The target is an HTH hxlR-type domain-containing protein.

Target sequence: MDKSICPRFEKAMGLMSQRWTGLIIYQLLTGPQRFCSIESAIGVSGRVLSERLKDLENEGIVKREVFPETPVRIEYSLTKKGISLEPLMREMERWSQDWLEA

Starting minibinder sequence: SFFAELAELGDDEEARRARELAEMGFEYYKETYYYDEDDEGEEARLVRRFAEEAFREAFELAEEILARRQ

This is the structural model for those sequences.
């Protein structure tokens, strides 16, 4: 085999290695959240958070819903594709608790 | 800055309301990052409008508080 790393796996690792991406997915495992809730929980700047959320939406991992209430309510949640990453996030969490200091 | 000025209004009900409105405005302002600057769609205009209206209301209330203290 001329290449030792599958292109799809390389793409997945590229996505997961972007700063904040894993933490955003992890935060959304608990359900739909507003922008500022995510921002506060992970400590990312609003501009970076917006960029990451757009990337995750384009990848089909996150969905953004606009509810026409007064005032308008905007929520971010995981898609079925995004939810399928939960076992990965849980194993990373477990590994970190076993091997990394706080 | 506007947020720093709001923080100095004190702790009465009106001052807290002015800060709440400014925080709401800032929250919706951050949501405008989703839209390109030239996006004129209905959703983009709606989100920008809520941000602007919240900030306007906060500013007007702060002005009323300060005028009352003169």
């Amino acid at each position: 085999m001329d290449k030792s790393i599958c292109p799809r796996f390389e793409k997945a690792m590229g996505l997961m290695s972007q700063r904040w991406t894993g933490l955003i997915i992890y935060q959304l495992l608990t359900g739909p959240q507003r922008f500022c809730s995510i921002e506060s929980a992970i400590g990312v700047s609003g501009r970076v958070l917006s960029e990451r959320l757009k990337d995750l939406e384009n990848e089909g991992i996150v969905k953004r819903e606009v509810f026409p209430e007064t005032p308008v309510r905007i929520e971010y949640s995981l898609t079925k594709k995004g939810i399928s990453l939960e076992p990965l996030m849980r194993e990373m969490e477990r590994w970190s608790q076993d091997w990394l200091e706080a | 800055s506007f947020f720093a000025e709001l923080a100095e209004l004190g702790d009465d009900e009106e001052a807290r309301r002015a800060r709440e409105l400014a925080e709401m405005g800032f929250e919706y302002y951050k949501e405008t990052y989703y839209y390109d600057e030239d996006d004129e769609g209905e959703e983009a205009r709606l989100v920008r409008r809520f941000a602007e209206e919240a900030f306007r209301e906060a500013f007007e209330l702060a002005e009323e508080i300060l005028a009352r203290r003169q």

All structures and binding effects described here are computed, and it would take experiments to confirm them.

## Variant 1: E31W

Binder Glu31, on helix 2, forms a salt bridge with target Arg64, hydrogen-bonds to Tyr76 and rests against Phe35, Ile74 and Tyr76. With E31W, predicted binding is weaker, and the starting design remains the incumbent. The variant cannot be placed reliably on the target. A bulky, neutral indole is probably a poor substitute for a carboxylate that serves two polar partners.

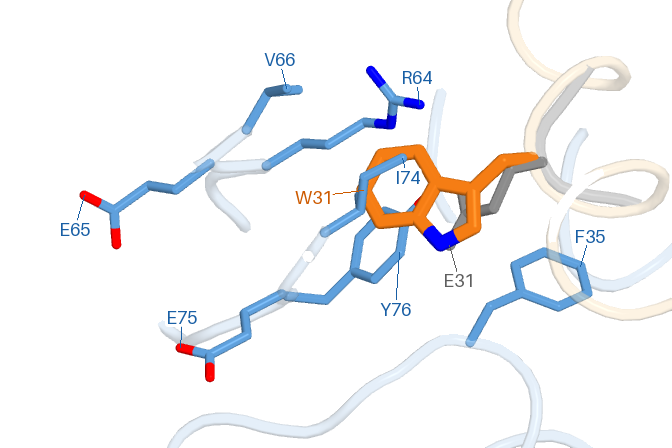
E31W laid onto the incumbent's pose, with the old side chain gray, the new one orange and target residues, including Phe35, Arg64, Ile74 and Tyr76, blue. Throughout, dashed lines are the polar contacts of just the one model drawn; the discussion ignores those that don't recur across predictions.

## Variant 2: V47W

V47W enlarges a binder residue on helix 3 that touches Ile74 in a target strand. The variant is expected to be a much weaker binder and is set aside. No dependable bound arrangement emerges, which suggests that the space between helix and strand accommodates valine but is too tight for tryptophan.

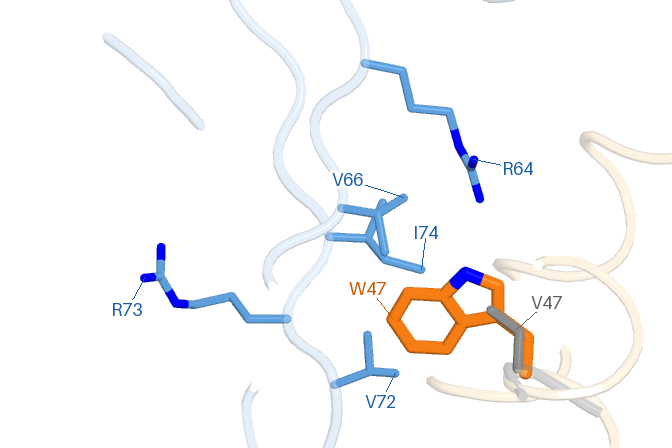
V47W overlaid on the incumbent's pose near target Val66, Val72 and Ile74.

## Variant 3: Y34A

Binder Tyr34, at the end of helix 2, lies against target Lys54, Glu57 and Arg64 and hydrogen-bonds to Glu57. Y34A underperforms the incumbent by a wide margin in silico and is dropped. Its binding geometry is uncertain, but a methyl group probably cannot replace the broad surface that the ring offers to these long side chains.

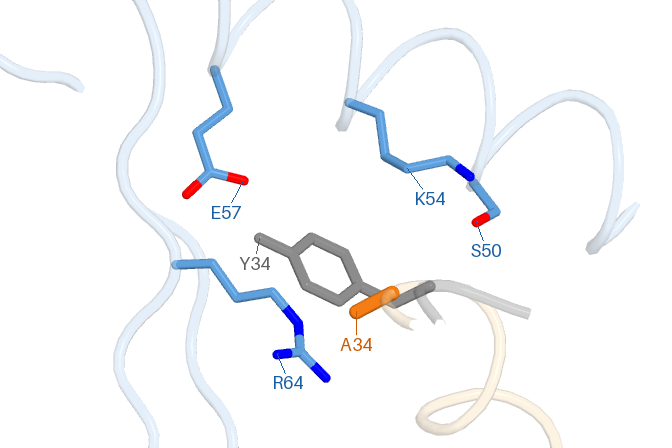
Y34A laid onto the incumbent's pose beside target Ser50, Lys54, Glu57 and Arg64.

## Variant 4: F26A

F26A removes a ring from binder helix 2 at a position with no persistent target contact. The mutation is computed to be favorable, and this variant becomes the incumbent. Ala26 does not engage the target either, so the contacts do not explain the gain. An indirect effect on how the binder's helices sit together is one possibility.

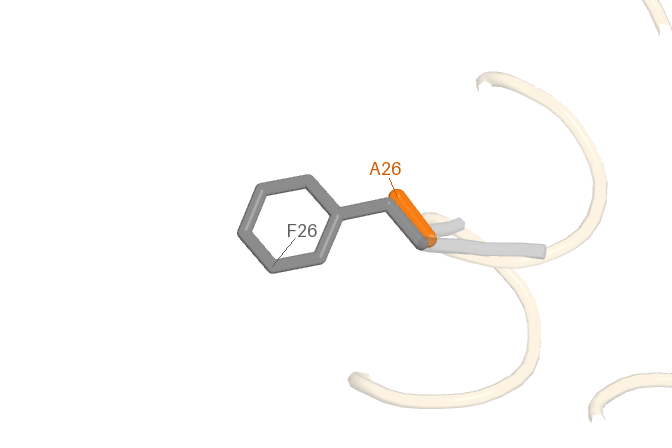
F26A on the binder, with no target residue near enough to be drawn.

## Variant 5: Y33H

Y33H alters a tyrosine on binder helix 2 that covers Gly46, Arg47 and Ser50 of a target helix. It is predicted to impair binding and is not kept. His33 only grazes target Ser50. Glycine leaves a flat patch on a helix, and the smaller, more polar imidazole seems less able to cover it than a six-membered ring.

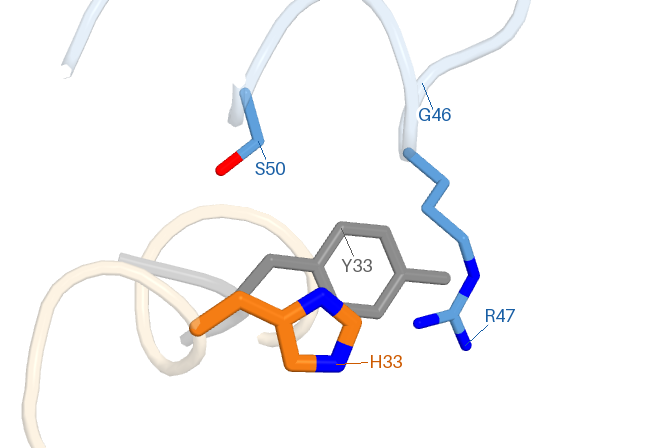
Y33H next to target Gly46, Arg47 and Ser50.

## Variant 6: L46Y

Leu46, on binder helix 3, makes a nonpolar contact with Val72 in a target loop. The L46Y variant underperforms in silico, so leucine stays. Tyr46 still touches target Val72, and the contacts alone do not account for the decline. A rigid aromatic ring may fit this site less well than a branched aliphatic chain.

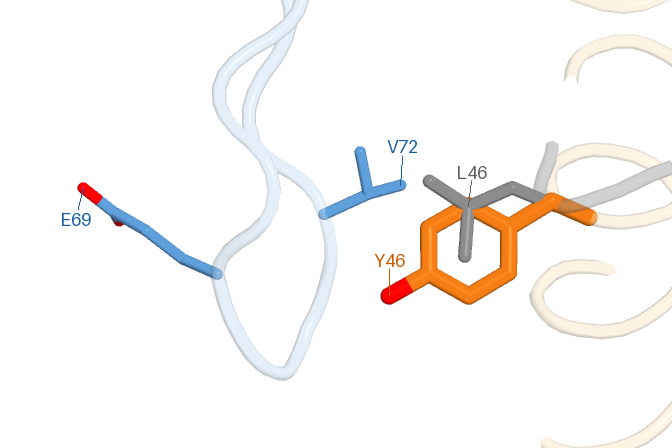
L46Y with target Glu69 and Val72.

## Variant 7: E43W

Binder Glu43, on helix 3, pairs with the charge of target Arg64 and leans on Val66. Predicted binding is far weaker with E43W, and the incumbent stands. The variant has no well-defined position on the target. Tryptophan cannot form the salt bridge, and its bulk may also be hard to fit against the target's strands.

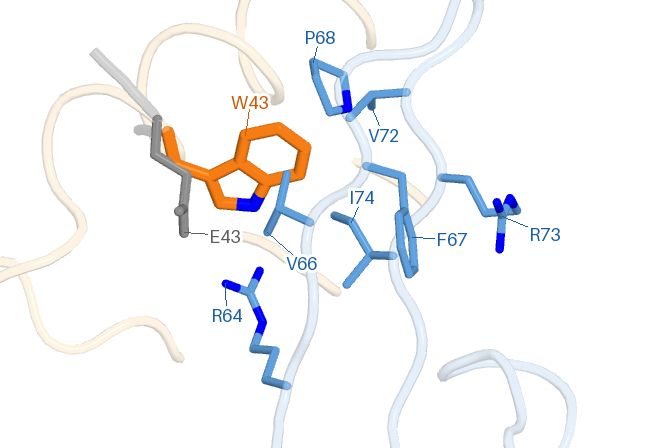
E43W overlaid on the incumbent's pose among target residues including Arg64, Val66 and Ile74.

## Variant 8: E27R

E27R reverses the charge of a residue on binder helix 2 that forms a salt bridge with target Arg34 and touches Cys36. The mutation is computed to be strongly unfavorable and is discarded. The modelled complex is too uncertain to assign new contacts. A likely cause is that attraction to target Arg34 gives way to repulsion between two arginines.

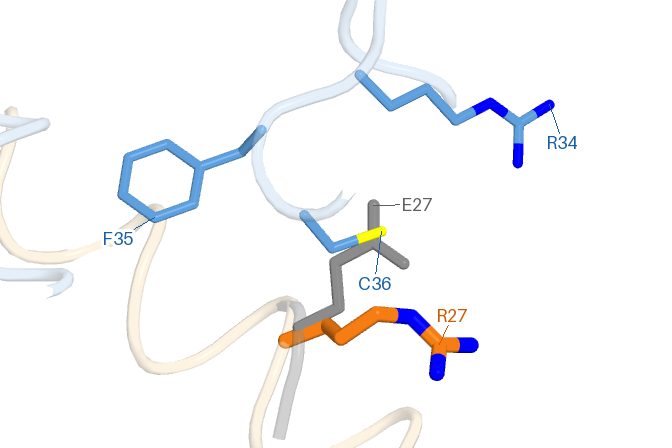
E27R near target Arg34, Phe35 and Cys36.

## Variant 9: E27Q

E27Q puts a neutral amide of similar size in place of the same binder glutamate, the partner of target Arg34 and Cys36. This variant is expected to be a weaker binder than the incumbent, which keeps Glu27. Gln27 still touches Cys36, but the salt bridge is gone, and binder Glu31 no longer rests against target Tyr76. Because shape is nearly preserved, the negative charge appears to matter in itself, with neutralization costing less than reversal.

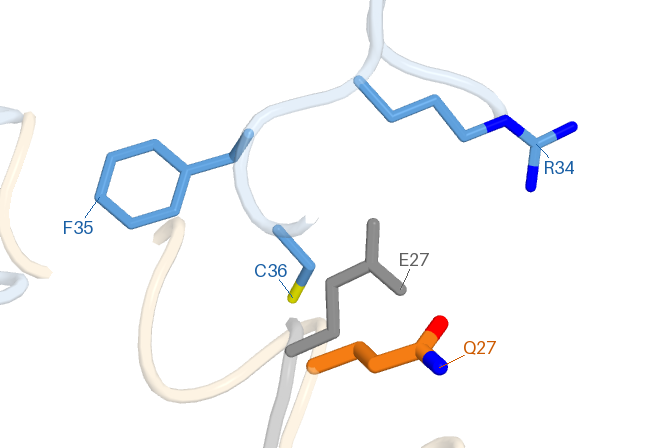
E27Q beside target Arg34, Phe35 and Cys36.

## Variant 10: E43R

E43R places a positive charge where binder Glu43 pairs with target Arg64 and contacts Val66. It is predicted to impair binding severely and is not carried forward. No reliable binding mode is found, plausibly because the new arginine repels Arg64. Tryptophan and arginine both remove the carboxylate and add bulk, so either change may contribute at this position.

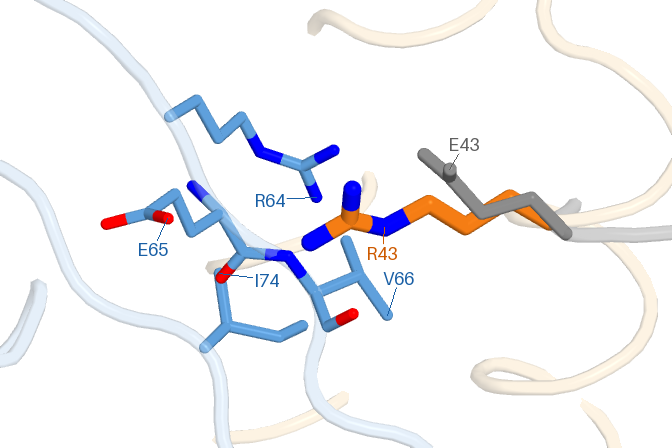
E43R laid onto the incumbent's pose near target Arg64, Val66 and Ile74.

## Variant 11: A54F

A54F adds a ring to binder helix 3, where Ala54 makes no lasting contact with the target. The variant outperforms the incumbent in silico and replaces it, giving F26A/A54F. Phe54 now lies against target Pro71, while binder Val47 loses its contact with target Ile74. Aromatic rings pair well with proline, and the added nonpolar contact at this loop probably outweighs the loss.

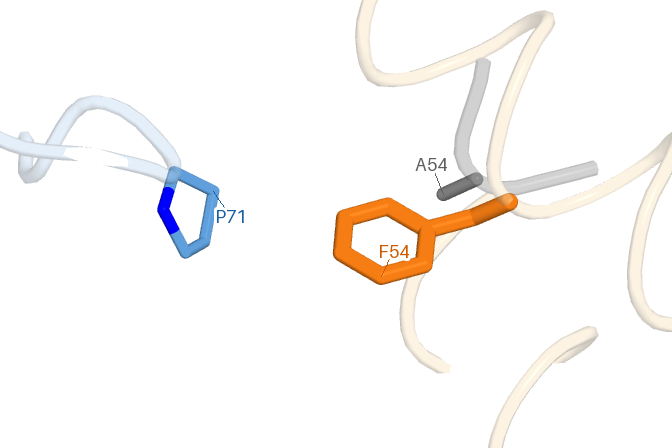
A54F with target Pro71.

## Variant 12: K30Y

Binder Lys30, on helix 2, runs alongside target Phe35 and Glu39 and forms a salt bridge with the latter. K30Y leaves predicted binding essentially unchanged, and the incumbent keeps lysine.

Tyr30 gives up target Glu39, retains Phe35 and reaches Gly46 and Arg47. Binder Glu27 gains contact with target Phe35 and a hydrogen bond to the Cys36 backbone, whereas binder Tyr33 and Tyr34 lose their packing against target Gly46 and Lys54, respectively. The gains and losses seem to cancel.

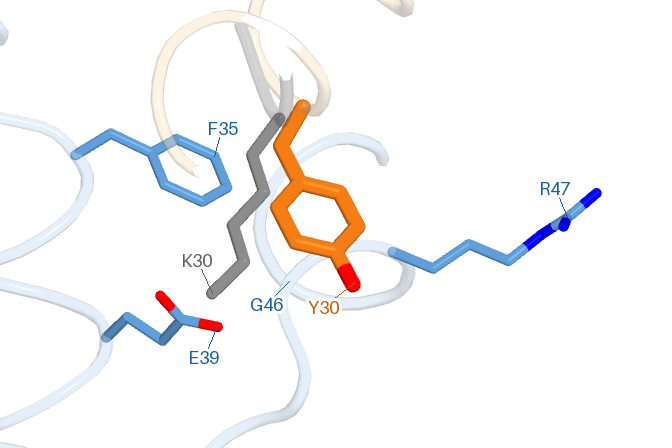
K30Y among target Phe35, Glu39, Gly46 and Arg47.

## Variant 13: Y33F

Y33F removes the hydroxyl from binder Tyr33, which covers target Gly46, Arg47 and Ser50 and, in this incumbent, hydrogen-bonds through its backbone to target Lys54. The two designs perform about equally in silico, so tyrosine is retained. Phe33 covers the same patch, although the backbone hydrogen bond is absent. Taken with Y33H, this suggests that the six-membered ring does the useful work and the hydroxyl adds little.

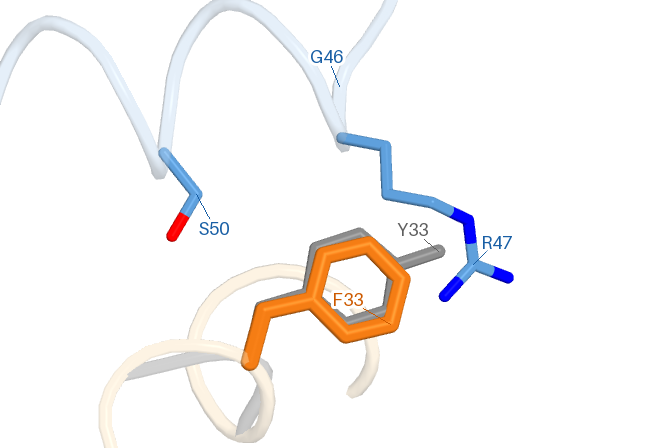
Y33F beside target Gly46, Arg47 and Ser50.

## Variant 14: Y34D

Binder Tyr34 now rests against target Lys54 and Arg64, with hydrogen bonds to Glu57 and, through its own backbone, to Lys54. Y34D is computed to be highly unfavorable and is rejected. The variant's placement is unresolved. Although an acid might seem suited to the nearby lysine and arginine, aspartate is probably too short to replace the ring's packing and may be repelled by target Glu57.

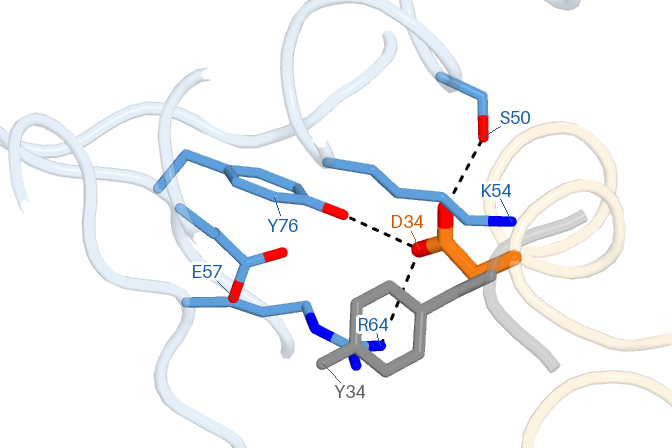
Y34D with target Ser50, Lys54, Glu57, Arg64 and Tyr76.

## Variant 15: L46F

L46F puts a wholly nonpolar ring in place of the binder leucine that touches target Val72. Predicted binding is weaker, and the incumbent is unchanged. Phe46 makes no consistent contact with the target. Since tyrosine and phenylalanine both fall short, the difficulty more likely lies in aromatic shape or size than in tyrosine's hydroxyl.

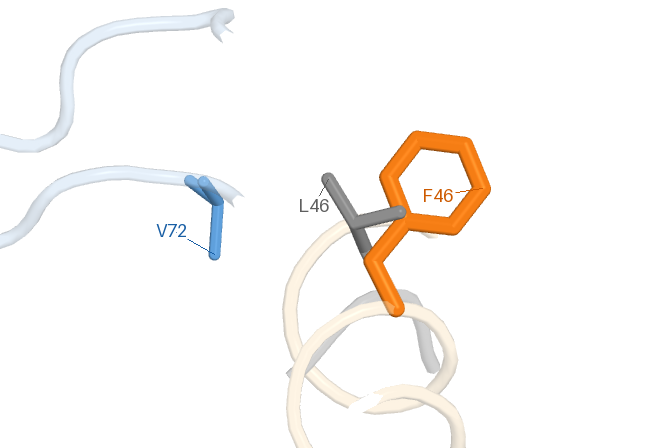
L46F near target Val72.

## Variant 16: M24E

M24E introduces an acid on binder helix 2, one turn before Glu27, where methionine has no stable target contact. The variant is expected to be a much stronger binder, and M24E/F26A/A54F becomes the incumbent.

Glu24 forms a salt bridge with target Arg34. Binder Glu27 also gains contact with target Phe35 and hydrogen bonds to the backbones of Phe35 and Cys36. A second carboxylate at the arginine probably adds attraction of its own while helping to seat Glu27 against the start of the target helix, where backbone amides are available to an acid.

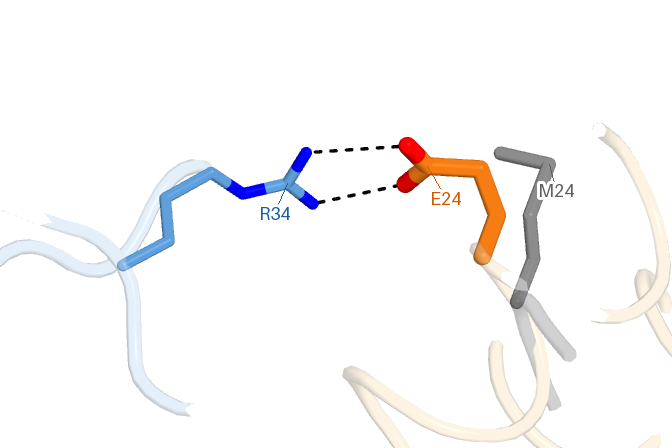
M24E with target Arg34.

## Variant 17: Y34A

Y34A is applied to the new incumbent, in which binder Tyr34 lies against target Lys54 and Arg64 and hydrogen-bonds through its backbone to Lys54. The mutation is again predicted to impair binding greatly, and tyrosine stays. Ala34 only brushes target Ser50, Lys54 and Arg64, and binder Leu46 loses contact with target Val72. This incumbent already lacks the hydrogen bond to target Glu57, so the penalty points to lost ring packing.

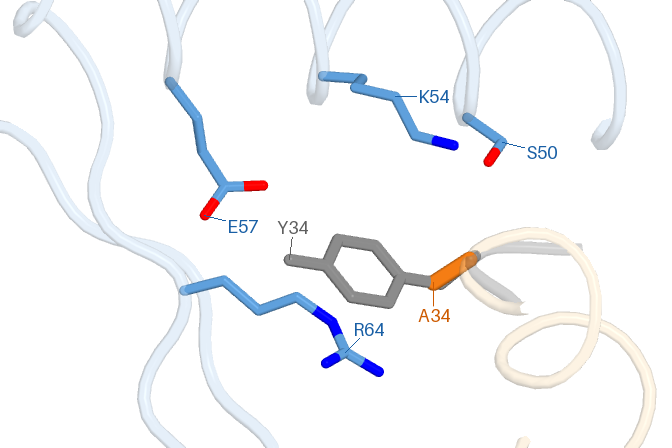
Y34A beside target Ser50, Lys54, Glu57 and Arg64.

## Variant 18: E31K

E31K reverses the charge of binder Glu31, which still pairs with target Arg64, hydrogen-bonds to Tyr76 and sits among Phe35, Ile74 and Tyr76. The variant underperforms heavily in silico and is not adopted. It yields no trustworthy bound structure. Like tryptophan, lysine forfeits the salt bridge, and repulsion from Arg64 is a likely further cost.

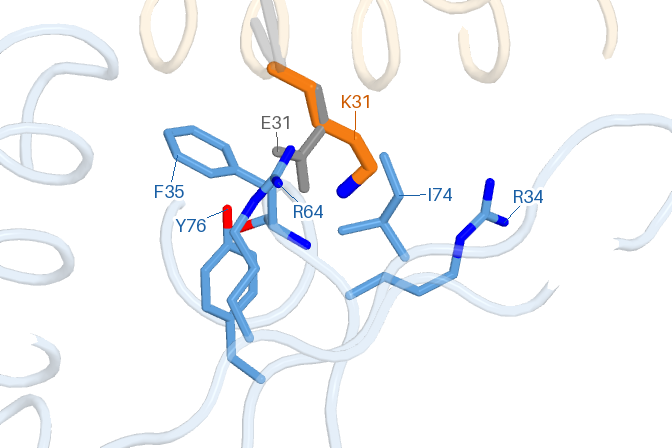
E31K overlaid on the incumbent's pose near target Phe35, Arg64, Ile74 and Tyr76.

## The final design and the target's preferences

The best design in the series carries M24E/F26A/A54F. Its interface is modelled with confidence, and its predicted binding is far stronger than that of the starting design.

Final sequence: SFFAELAELGDDEEARRARELAEEGAEYYKETYYYDEDDEGEEARLVRRFAEEFFREAFELAEEILARRQ

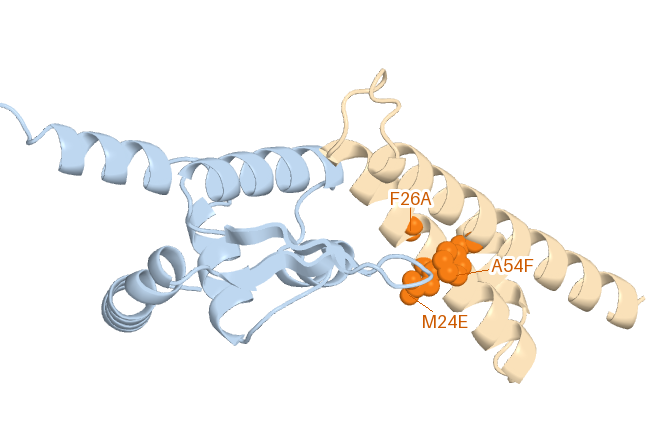
The whole final complex, with the target pale blue, the binder pale orange and the side chains that differ from the start as orange spheres.

The predictions favor a pair of binder acids at each of two target arginines: Glu24 and Glu27 at Arg34, and Glu31 and Glu43 at Arg64. They also favor aromatic rings at the end of binder helix 2, with Tyr34 against target Lys54 and Arg64, and tyrosine or phenylalanine at position 33 over target Gly46, Arg47 and Ser50. Binder position 30 accepts lysine or tyrosine, and alanine is preferred to phenylalanine at position 26, which makes no persistent target contact.

The target loop at Pro71 and Val72 appears best served by nonpolar cover from binder Tyr28, Leu46, Phe50 and Phe54. The roles of Tyr28 and Phe50 rest on modelled contacts alone, as does that of binder Tyr35, which hydrogen-bonds to target Arg64.

On the binder, the predictions disfavor positive charge at positions 27, 31 and 43, a neutral amide at 27, tryptophan at 31, 43 or 47, histidine at 33, small side chains at 34 and aromatic rings at 46.